# Reading a nanobody's interface with an arginine repressor

The starting design was a nanobody modelled against the arginine repressor from Actinomycetaceae, which it met with all three CDR loops and part of its framework.

Target sequence: MSVSIPTTRAARQARIIAVVETTTVSSQGQLRRLLQEQGIAVTQATLSRDLEELRAYKEHNSAGQRVYRIPAVNDLAVADNGVRAQLNRWARELLVSAQHAENQIVLRTPPGAAQLLASSLDRAVIDGVLGCIAGDDTVLVITASAERAVELKGELLDTAHARSTEDAS

Starting nanobody: EVQLVESGGGLVQPGGSLTLSCAASGFTVSSYFMAWYRQAPGKKRELVAAIAGTGLTHYMDSVKGRFTISRDNAKNSVYLQMNSLRAEDTAVYYCARLSDLLTGELSWGQGTLVTVSS

Structure prediction before any mutation:
């Protein structure tokens, strides 16, 4: 028995905004599947109308792929594909675990992916981070203080937990 | 069952181009983190290019601007377009899927050899 979520136009559109803001969506088919995984069944025609009403648009990300964005009613920051947003998206995809010791955070990734995550951290220029070093599946992050290590570890884990469950086919 | 079958490897001259293909079965490629890795003789396997389930891509620095990862949902396949090939690109190339985020485990293909030499 699947969990039922209200399917009103407003509730559906709020969920579309949330999904697009937390996940890089490159097609309507992908978005429809993501919504279905959350208990929202929507026809292609309805989804297309929702995206039009939300003024959704596609733009190129830093890798040249076209991805969906939704502008806020009074805010154009949705068009900003800032480096912090990219870090958050990669953390959701790749952060296996995080631990800290003193002013150090140890991040674990799939094999070979540590450099990807570390590169995203470097580009984000996070306050209180002195730098990071990547091995094969481990990133060591050096922070300015032990308190900052605890805070940042928590932030990264919270970001990863937004998509920590993987549906297996 | 999950299967990944790479193809398209071969011998190519420096400066040439080659396209690798990864045909996937048992899952939908657009729902997963997919990547190309390579392993040259005597070296460890390294991530070359990745595409997230969300579509965000990443490339190692030495291939940026020369390699392009892409996917074709109709064929359930992932590709690596390799241009301006250099001798140091010689390696066995592997297609991989992230199988379990909680452990970081990957599923691997068998690999396809790319040799770049005169």
């Amino acid at each position: 028995m699947s969990v039922s979520i209200p399917t009103t136009r407003a509730a559906r559109q709020a969920r579309i905004i949330a999904v697009v803001e937390t996940t890089t969506v490159s097609s309507q088919g992908q978005l429809r599947r993501l919504l279905q995984e959350q208990g929202i069944a929507v026809t292609q025609a309805t989804l297309s109308r929702d995206l039009e009403e939300l003024r959704a648009y596609k733009e190129h990300n830093s890798a040249g792929q076209r991805v969906y964005r939704i502008p806020a009613v009074n805010d154009l920051a949705v068009a900003d594909n800032g480096v912090r947003a990219q870090l958050n998206r990669w953390a959701r995809e790749l952060l296996v675990s995080a631990q800290h010791a003193e002013n150090q955070i140890v991040l674990r990734t799939p094999p070979g992916a540590a450099q990807l995550l570390a590169s995203s951290l470097d580009r984000a220029v996070i306050d209180g981070v002195l730098g990071c070093i990547a091995g094969d599946d481990t990133v060591l992050v050096i922070t300015a203080s032990a308190e900052r290590a605890v805070e940042l570890k928590g932030e990264l884990l919270d970001t990863a937990h937004a998509r920590s469950t993987e549906d297996a086919s | 069952e999950v299967q990944l079958v790479e193809s398209g490897g071969g011998l190519v001259q420096p400066g040439g181009s080659l396209t690798l293909s990864c045909a996937a079965s048992g899952f939908t490629v657009s729902s997963y983190f997919m990547a190309w890795y390579r392993q040259a003789p005597g070296k460890k396997r390294e991530l070359v290019a990745a595409i997230a389930g969300t579509g965000l891509t990443h490339y190692m620095d030495s291939v940026k601007g020369r390699f392009t990862i892409s996917r074709d949902n109709a064929k359930n396949s992932v590709y690596l377009q390799m241009n301006s090939l250099r001798a140091e690109d010689t390696a066995v190339y592997y297609c991989a899927r992230l199988s379990d985020l909680l452990t970081g485990e990957l599923s691997w293909g068998q690999g396809t050899l790319v040799t770049v030499s005169s």

Numbering runs sequentially along each chain and follows no antibody scheme. All structures and binding outcomes here were computed, and none was measured.

The binder's F33 in CDR1, with A52, L56 and H58 in CDR2, gathered around the target's helical W90. In CDR3, L101 lay against target L94, while L98 and L106 met a target loop containing P110 and P111. Framework residues Y37 and L47 contacted the stretch from target P111 to A113.

## CDR2 and CDR3 at the helix and proline loop

The first mutant changed T to D at position 54 in CDR2, where threonine only grazed target E93. With this mutation, the binder was predicted to grip more tightly than the starting design. D54 formed a salt bridge with target R89, and the binder's L56 also settled against that arginine. The charge pairing probably helped, and this mutant became the current lead.

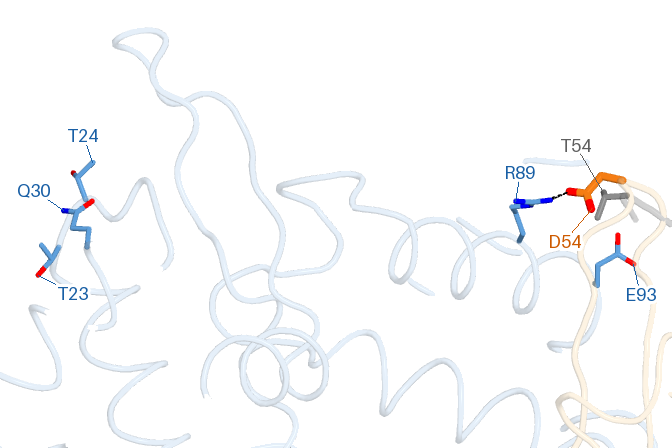
T to D at position 54, with the old side chain in gray, the new one in orange and target residues, including R89 and E93, in blue. These views use one predicted model apiece and draw its polar contacts as dashes; the description keeps to bonds found in a majority of the models.

Next came L to Y at position 106, a CDR3 leucine resting on target P110 and P111. The modelled complex was likely far looser than with the current lead. The mutant could not be placed reliably, so crowding by the larger ring is only a guess.

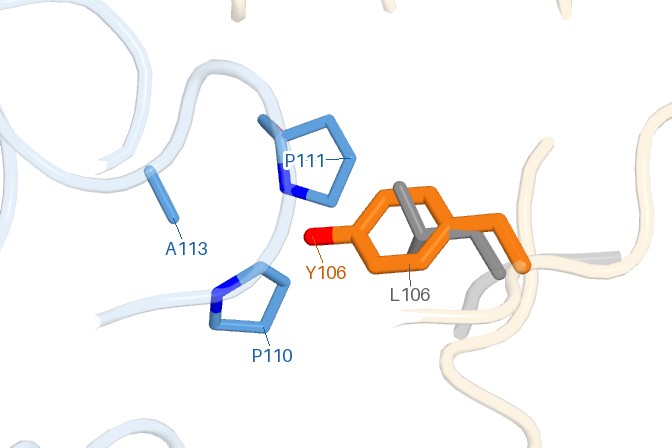
L to Y at position 106, overlaid on the earlier pose beside target P110, P111 and A113.

In CDR2, L to I at position 56 altered a side chain lying across target Q86, R89 and W90. The prediction for this one was much worse binding, and no dependable pose emerged. Isoleucine branches closer to the backbone than leucine, which may suit this helical surface poorly.

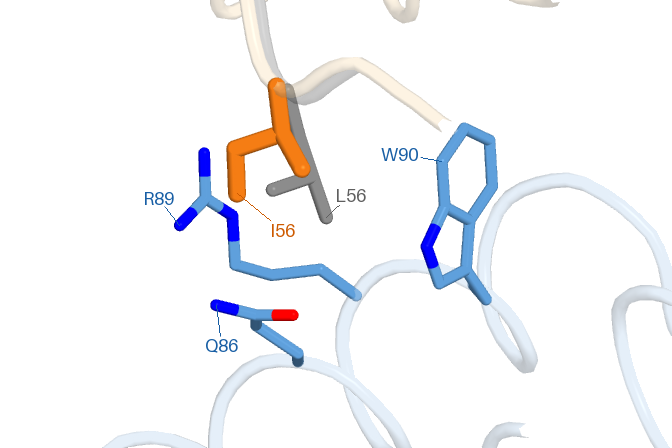
L to I at position 56, overlaid on the earlier pose near target Q86, R89 and W90.

The mutation L to W at position 101 replaced a CDR3 leucine touching target L94, V96 and R163. With tryptophan installed, the nanobody was computed to be a far inferior binder. Its placement was uncertain, though the bulky ring may have been hard to accommodate.

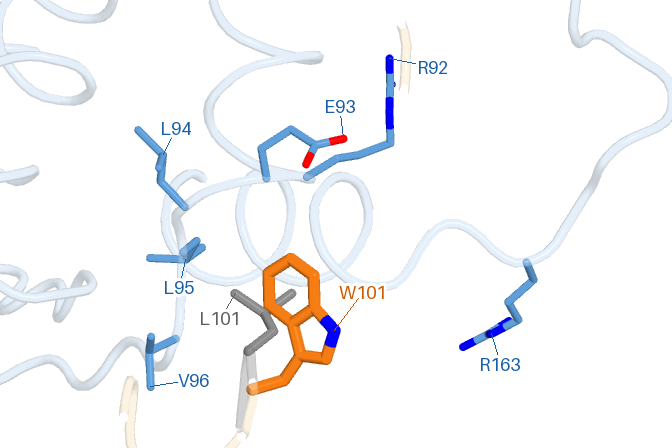
L to W at position 101, with target residues including L94, V96 and R163.

Another mutant replaced the same leucine, with L to K at position 101. What the model showed was tighter binding. Lysine lay along target R92 and E93 and hydrogen-bonded to the backbones of R92 and A160. Its slender chain probably preserved some packing while carrying an amine to carbonyls that leucine could not bond with. K101 joined D54 in the current lead.

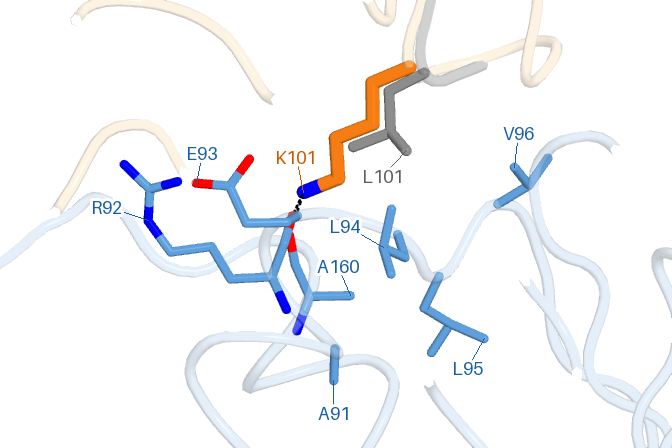
L to K at position 101, with target residues including R92, E93 and A160.

## Around W90 and E93

In CDR1, F to L at position 33 removed a ring that contacted target W90, L94 and L116. Once it was gone, the predicted grip was looser than the current lead's. Leucine touched target W90 and E93, but the pose shifted. The binder's L47 traded target A113 for L116, while its A52 and L98 lost target E93 and P110, respectively. The ring may therefore help seat the whole nanobody.

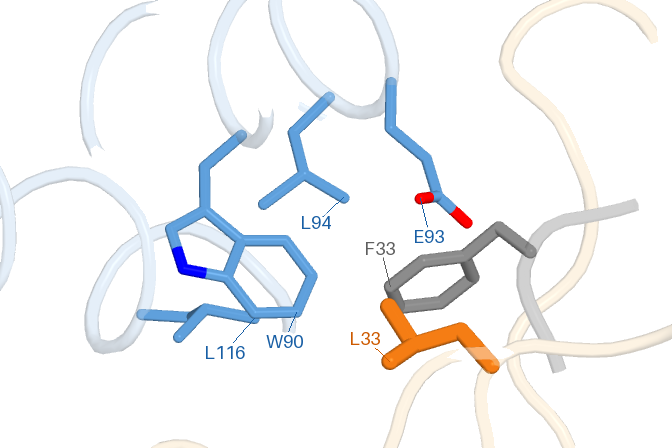
F to L at position 33, among target W90, E93, L94 and L116.

The mutation G to S at position 53 added a side chain to a CDR2 residue whose backbone hydrogen-bonded to target E93. The resulting complex was predicted to be tighter. Serine kept that bond and added another through its hydroxyl, plausibly securing the glutamate better. The binder's K64 also moved away from the like-charged target R123, although that separation did not last. S53 was carried forward.

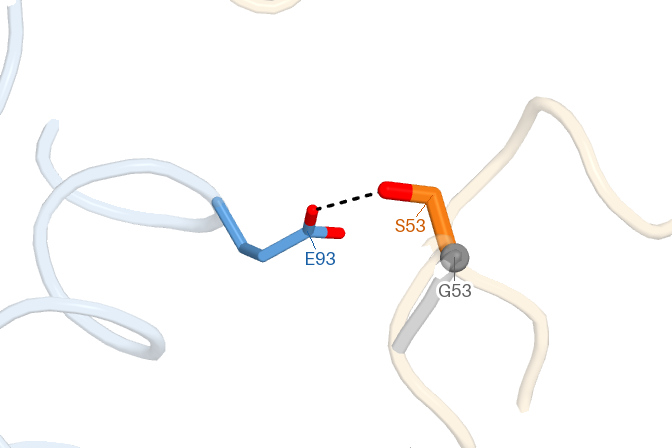
G to S at position 53, beside target E93.

Then came L to V at position 56, shortening the residue that spanned target Q86, R89 and W90. Here the computed verdict was far worse binding. Valine retained only R89, apparently lacking the reach to cover the other two.

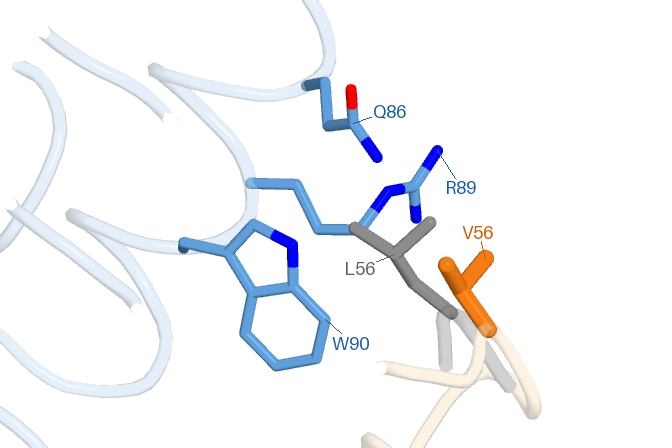
L to V at position 56, with target Q86, R89 and W90.

Next door, T to P at position 57 changed a residue that only brushed target W90. With proline in place, the nanobody was expected to be a much poorer binder. Proline made equally little contact, and the binder's L47 lost target A113. Its rigid ring and missing backbone NH may have disturbed CDR2.

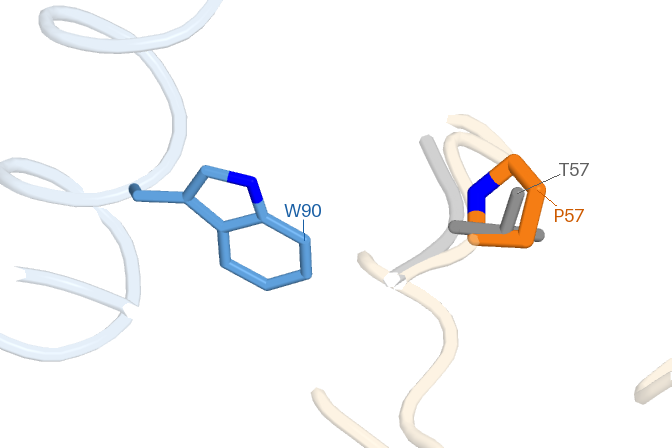
T to P at position 57, near target W90.

A double mutant combined T to L at position 57 with L to S at position 102 in CDR3. The old residues skimmed target W90 and V96, respectively. Introducing both gave tighter predicted binding. Neither replacement made much contact, and although the binder's K101 regained its bond to the target A160 backbone, so had it in the V56 mutant. The contacts leave the gain unexplained, and neither mutation can take sole credit. Both entered the current lead.

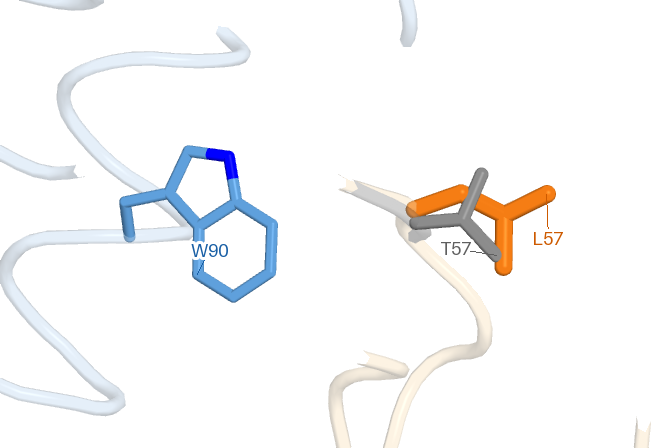
T to L at position 57, one of the paired mutations, near target W90.

The mutation A to G at position 50 trimmed a CDR2 alanine in faint contact with target W90 and L116. Afterward, the modelled binder held on about as tightly as the current lead, which stayed unchanged. Glycine just grazed W90, suggesting that the methyl group had contributed little.

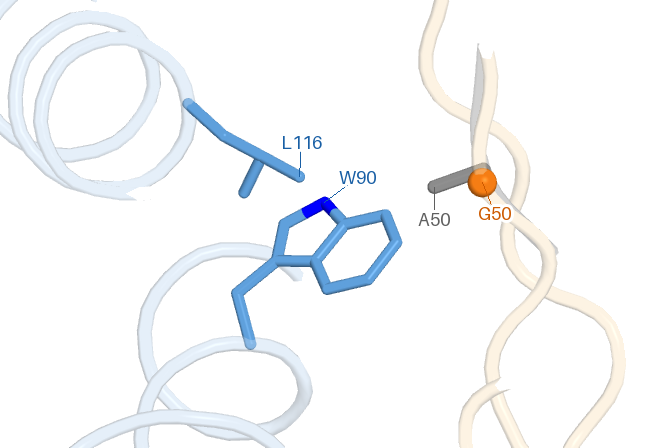
A to G at position 50, with target W90 and L116.

With L to M at position 57, a flexible chain replaced the leucine at the fringe of target W90. The computed complex was likely no different in strength. Methionine remained just as peripheral, which may explain the tolerance, and L57 stayed.

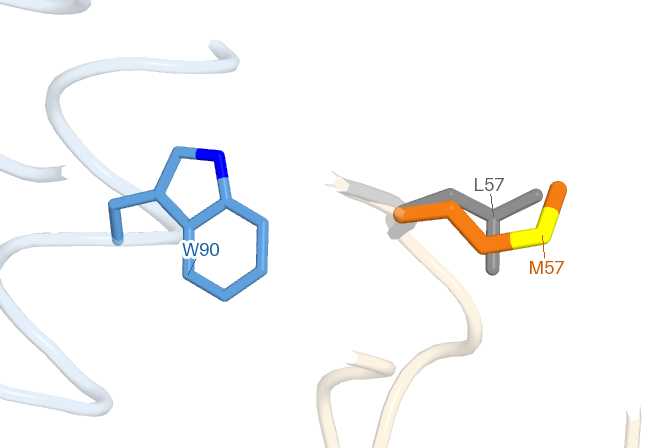
L to M at position 57, near target W90.

The mutation L to T at position 56 put a polar residue where leucine covered target Q86, R89 and W90. The forecast for this mutant was far weaker binding. Threonine hydrogen-bonded to R89 and touched W90, but lost Q86. Like isoleucine and valine, it branches near the backbone, and the new bond apparently could not make up for leucine's shape.

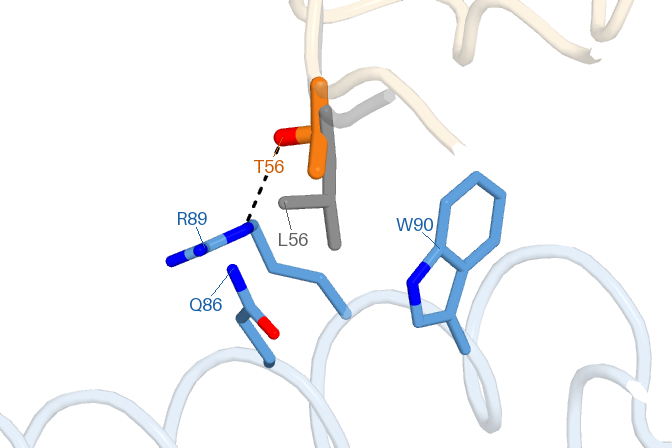
L to T at position 56, with target Q86, R89 and W90.

## The patch near L116 and its surroundings

One mutant paired H to F at position 58 with L to Y at position 106. Histidine had rested on target W90 and L116, and leucine on target P110 and P111. With both installed, the nanobody was predicted to be an inferior binder. The new rings kept those partners, but the binder's L47 left target G112 and A113 for Q115 and L116, and its F33 also picked up L116. That rearrangement may have been costly. Y106 had fared badly alone in an earlier lead, while F58's own effect remained unknown.

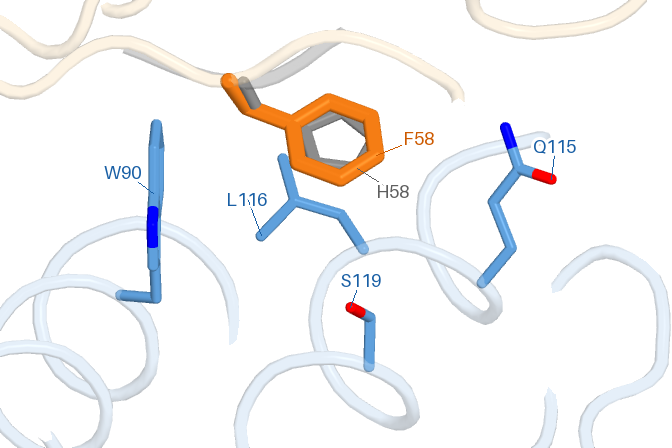
H to F at position 58, one of the paired mutations, with target W90, Q115, L116 and S119.

Another pair joined F to Y at position 33 with D to R at position 54. Phenylalanine had touched target W90 and L94, while aspartate paired with target R89. Together, the mutations produced looser binding in the model. Tyrosine kept the ring's contacts. R54 gave up R89, hydrogen-bonded to target S164 and formed a salt bridge with D167, but sat near the positive R92. The binder's L47 again left target G112 and A113 for L116. Charge reversal is a plausible cause, although neither mutation was tested alone.

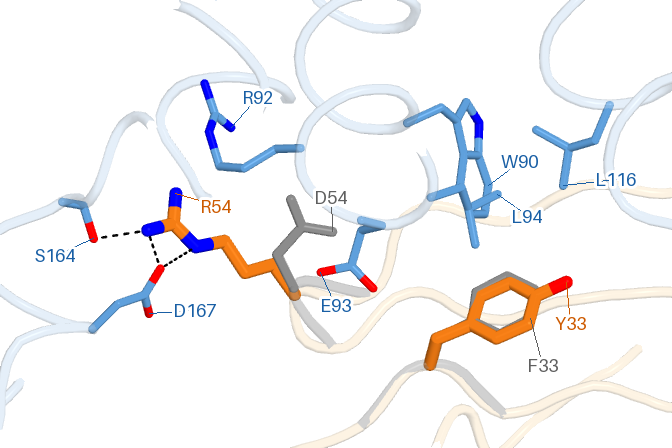
F to Y at position 33 and D to R at position 54, with the old binder overlaid on the new pose near target W90, R92, L94, S164 and D167.

The mutation F to L at position 33 then recurred in the updated lead, whose phenylalanine lay against target W90 and L94. This time the predicted grip was far looser. Leucine kept both partners, but the binder's L106 lost target P110 and its L47 gained target L116. As before, the smaller side chain seemed to alter seating elsewhere.

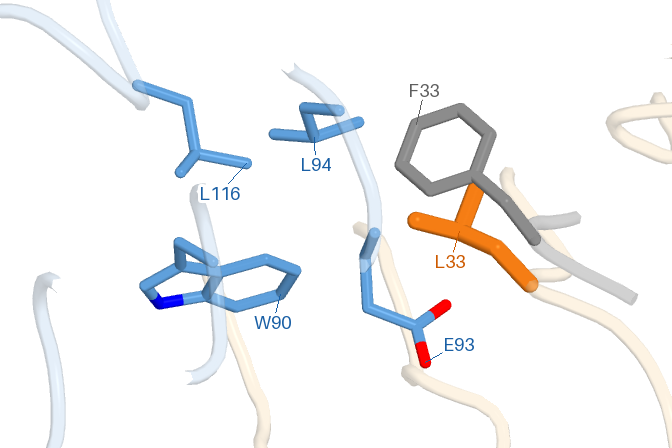
F to L at position 33, with target W90, E93, L94 and L116.

The mutation A to W at position 50 enlarged the alanine that scarcely reached target W90 and L116. The modelled complex was likely much looser than with the current lead. No trustworthy pose was found, but since glycine had been tolerated, a shortage of room is a reasonable inference.

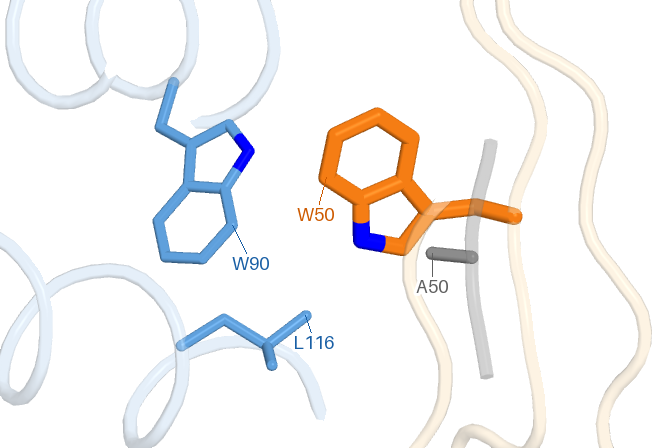
A to W at position 50, with target W90 and L116.

## The whole interface

The best design carried S53, D54, L57, K101 and S102. It was predicted to bind far better than the start, with a confidently modelled interface.

Final nanobody: EVQLVESGGGLVQPGGSLTLSCAASGFTVSSYFMAWYRQAPGKKRELVAAIASDGLLHYMDSVKGRFTISRDNAKNSVYLQMNSLRAEDTAVYYCARLSDKSTGELSWGQGTLVTVSS

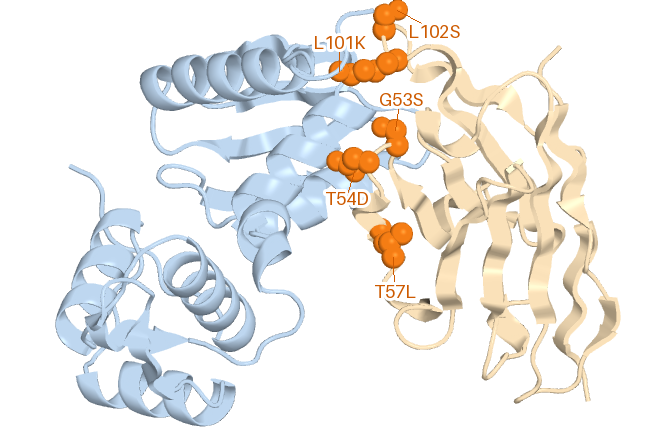
The final complex, with the target in pale blue, the binder in pale orange and side chains that differ from the start as orange spheres.

The predictions favor a binder that surrounds target W90 with well-fitted nonpolar side chains, especially phenylalanine at 33 and leucine at 56. Around that core, they favor polar partners: serine at 53 for target E93, aspartate at 54 for target R89, and lysine at 101 for the target backbone at R92 and A160. Leucine at 106 suits the target's proline loop, and position 50 is best kept small. Position 57 accepts leucine or methionine, though the benefit of L57 was seen only together with S102.

They argue against isoleucine, valine or threonine at 56, leucine at 33, proline at 57, tryptophan at 50 or 101, and tyrosine at 106. Arginine at 54, tyrosine at 33 and phenylalanine at 58 appeared only in double mutants with weaker predicted binding, so the case against each is less certain.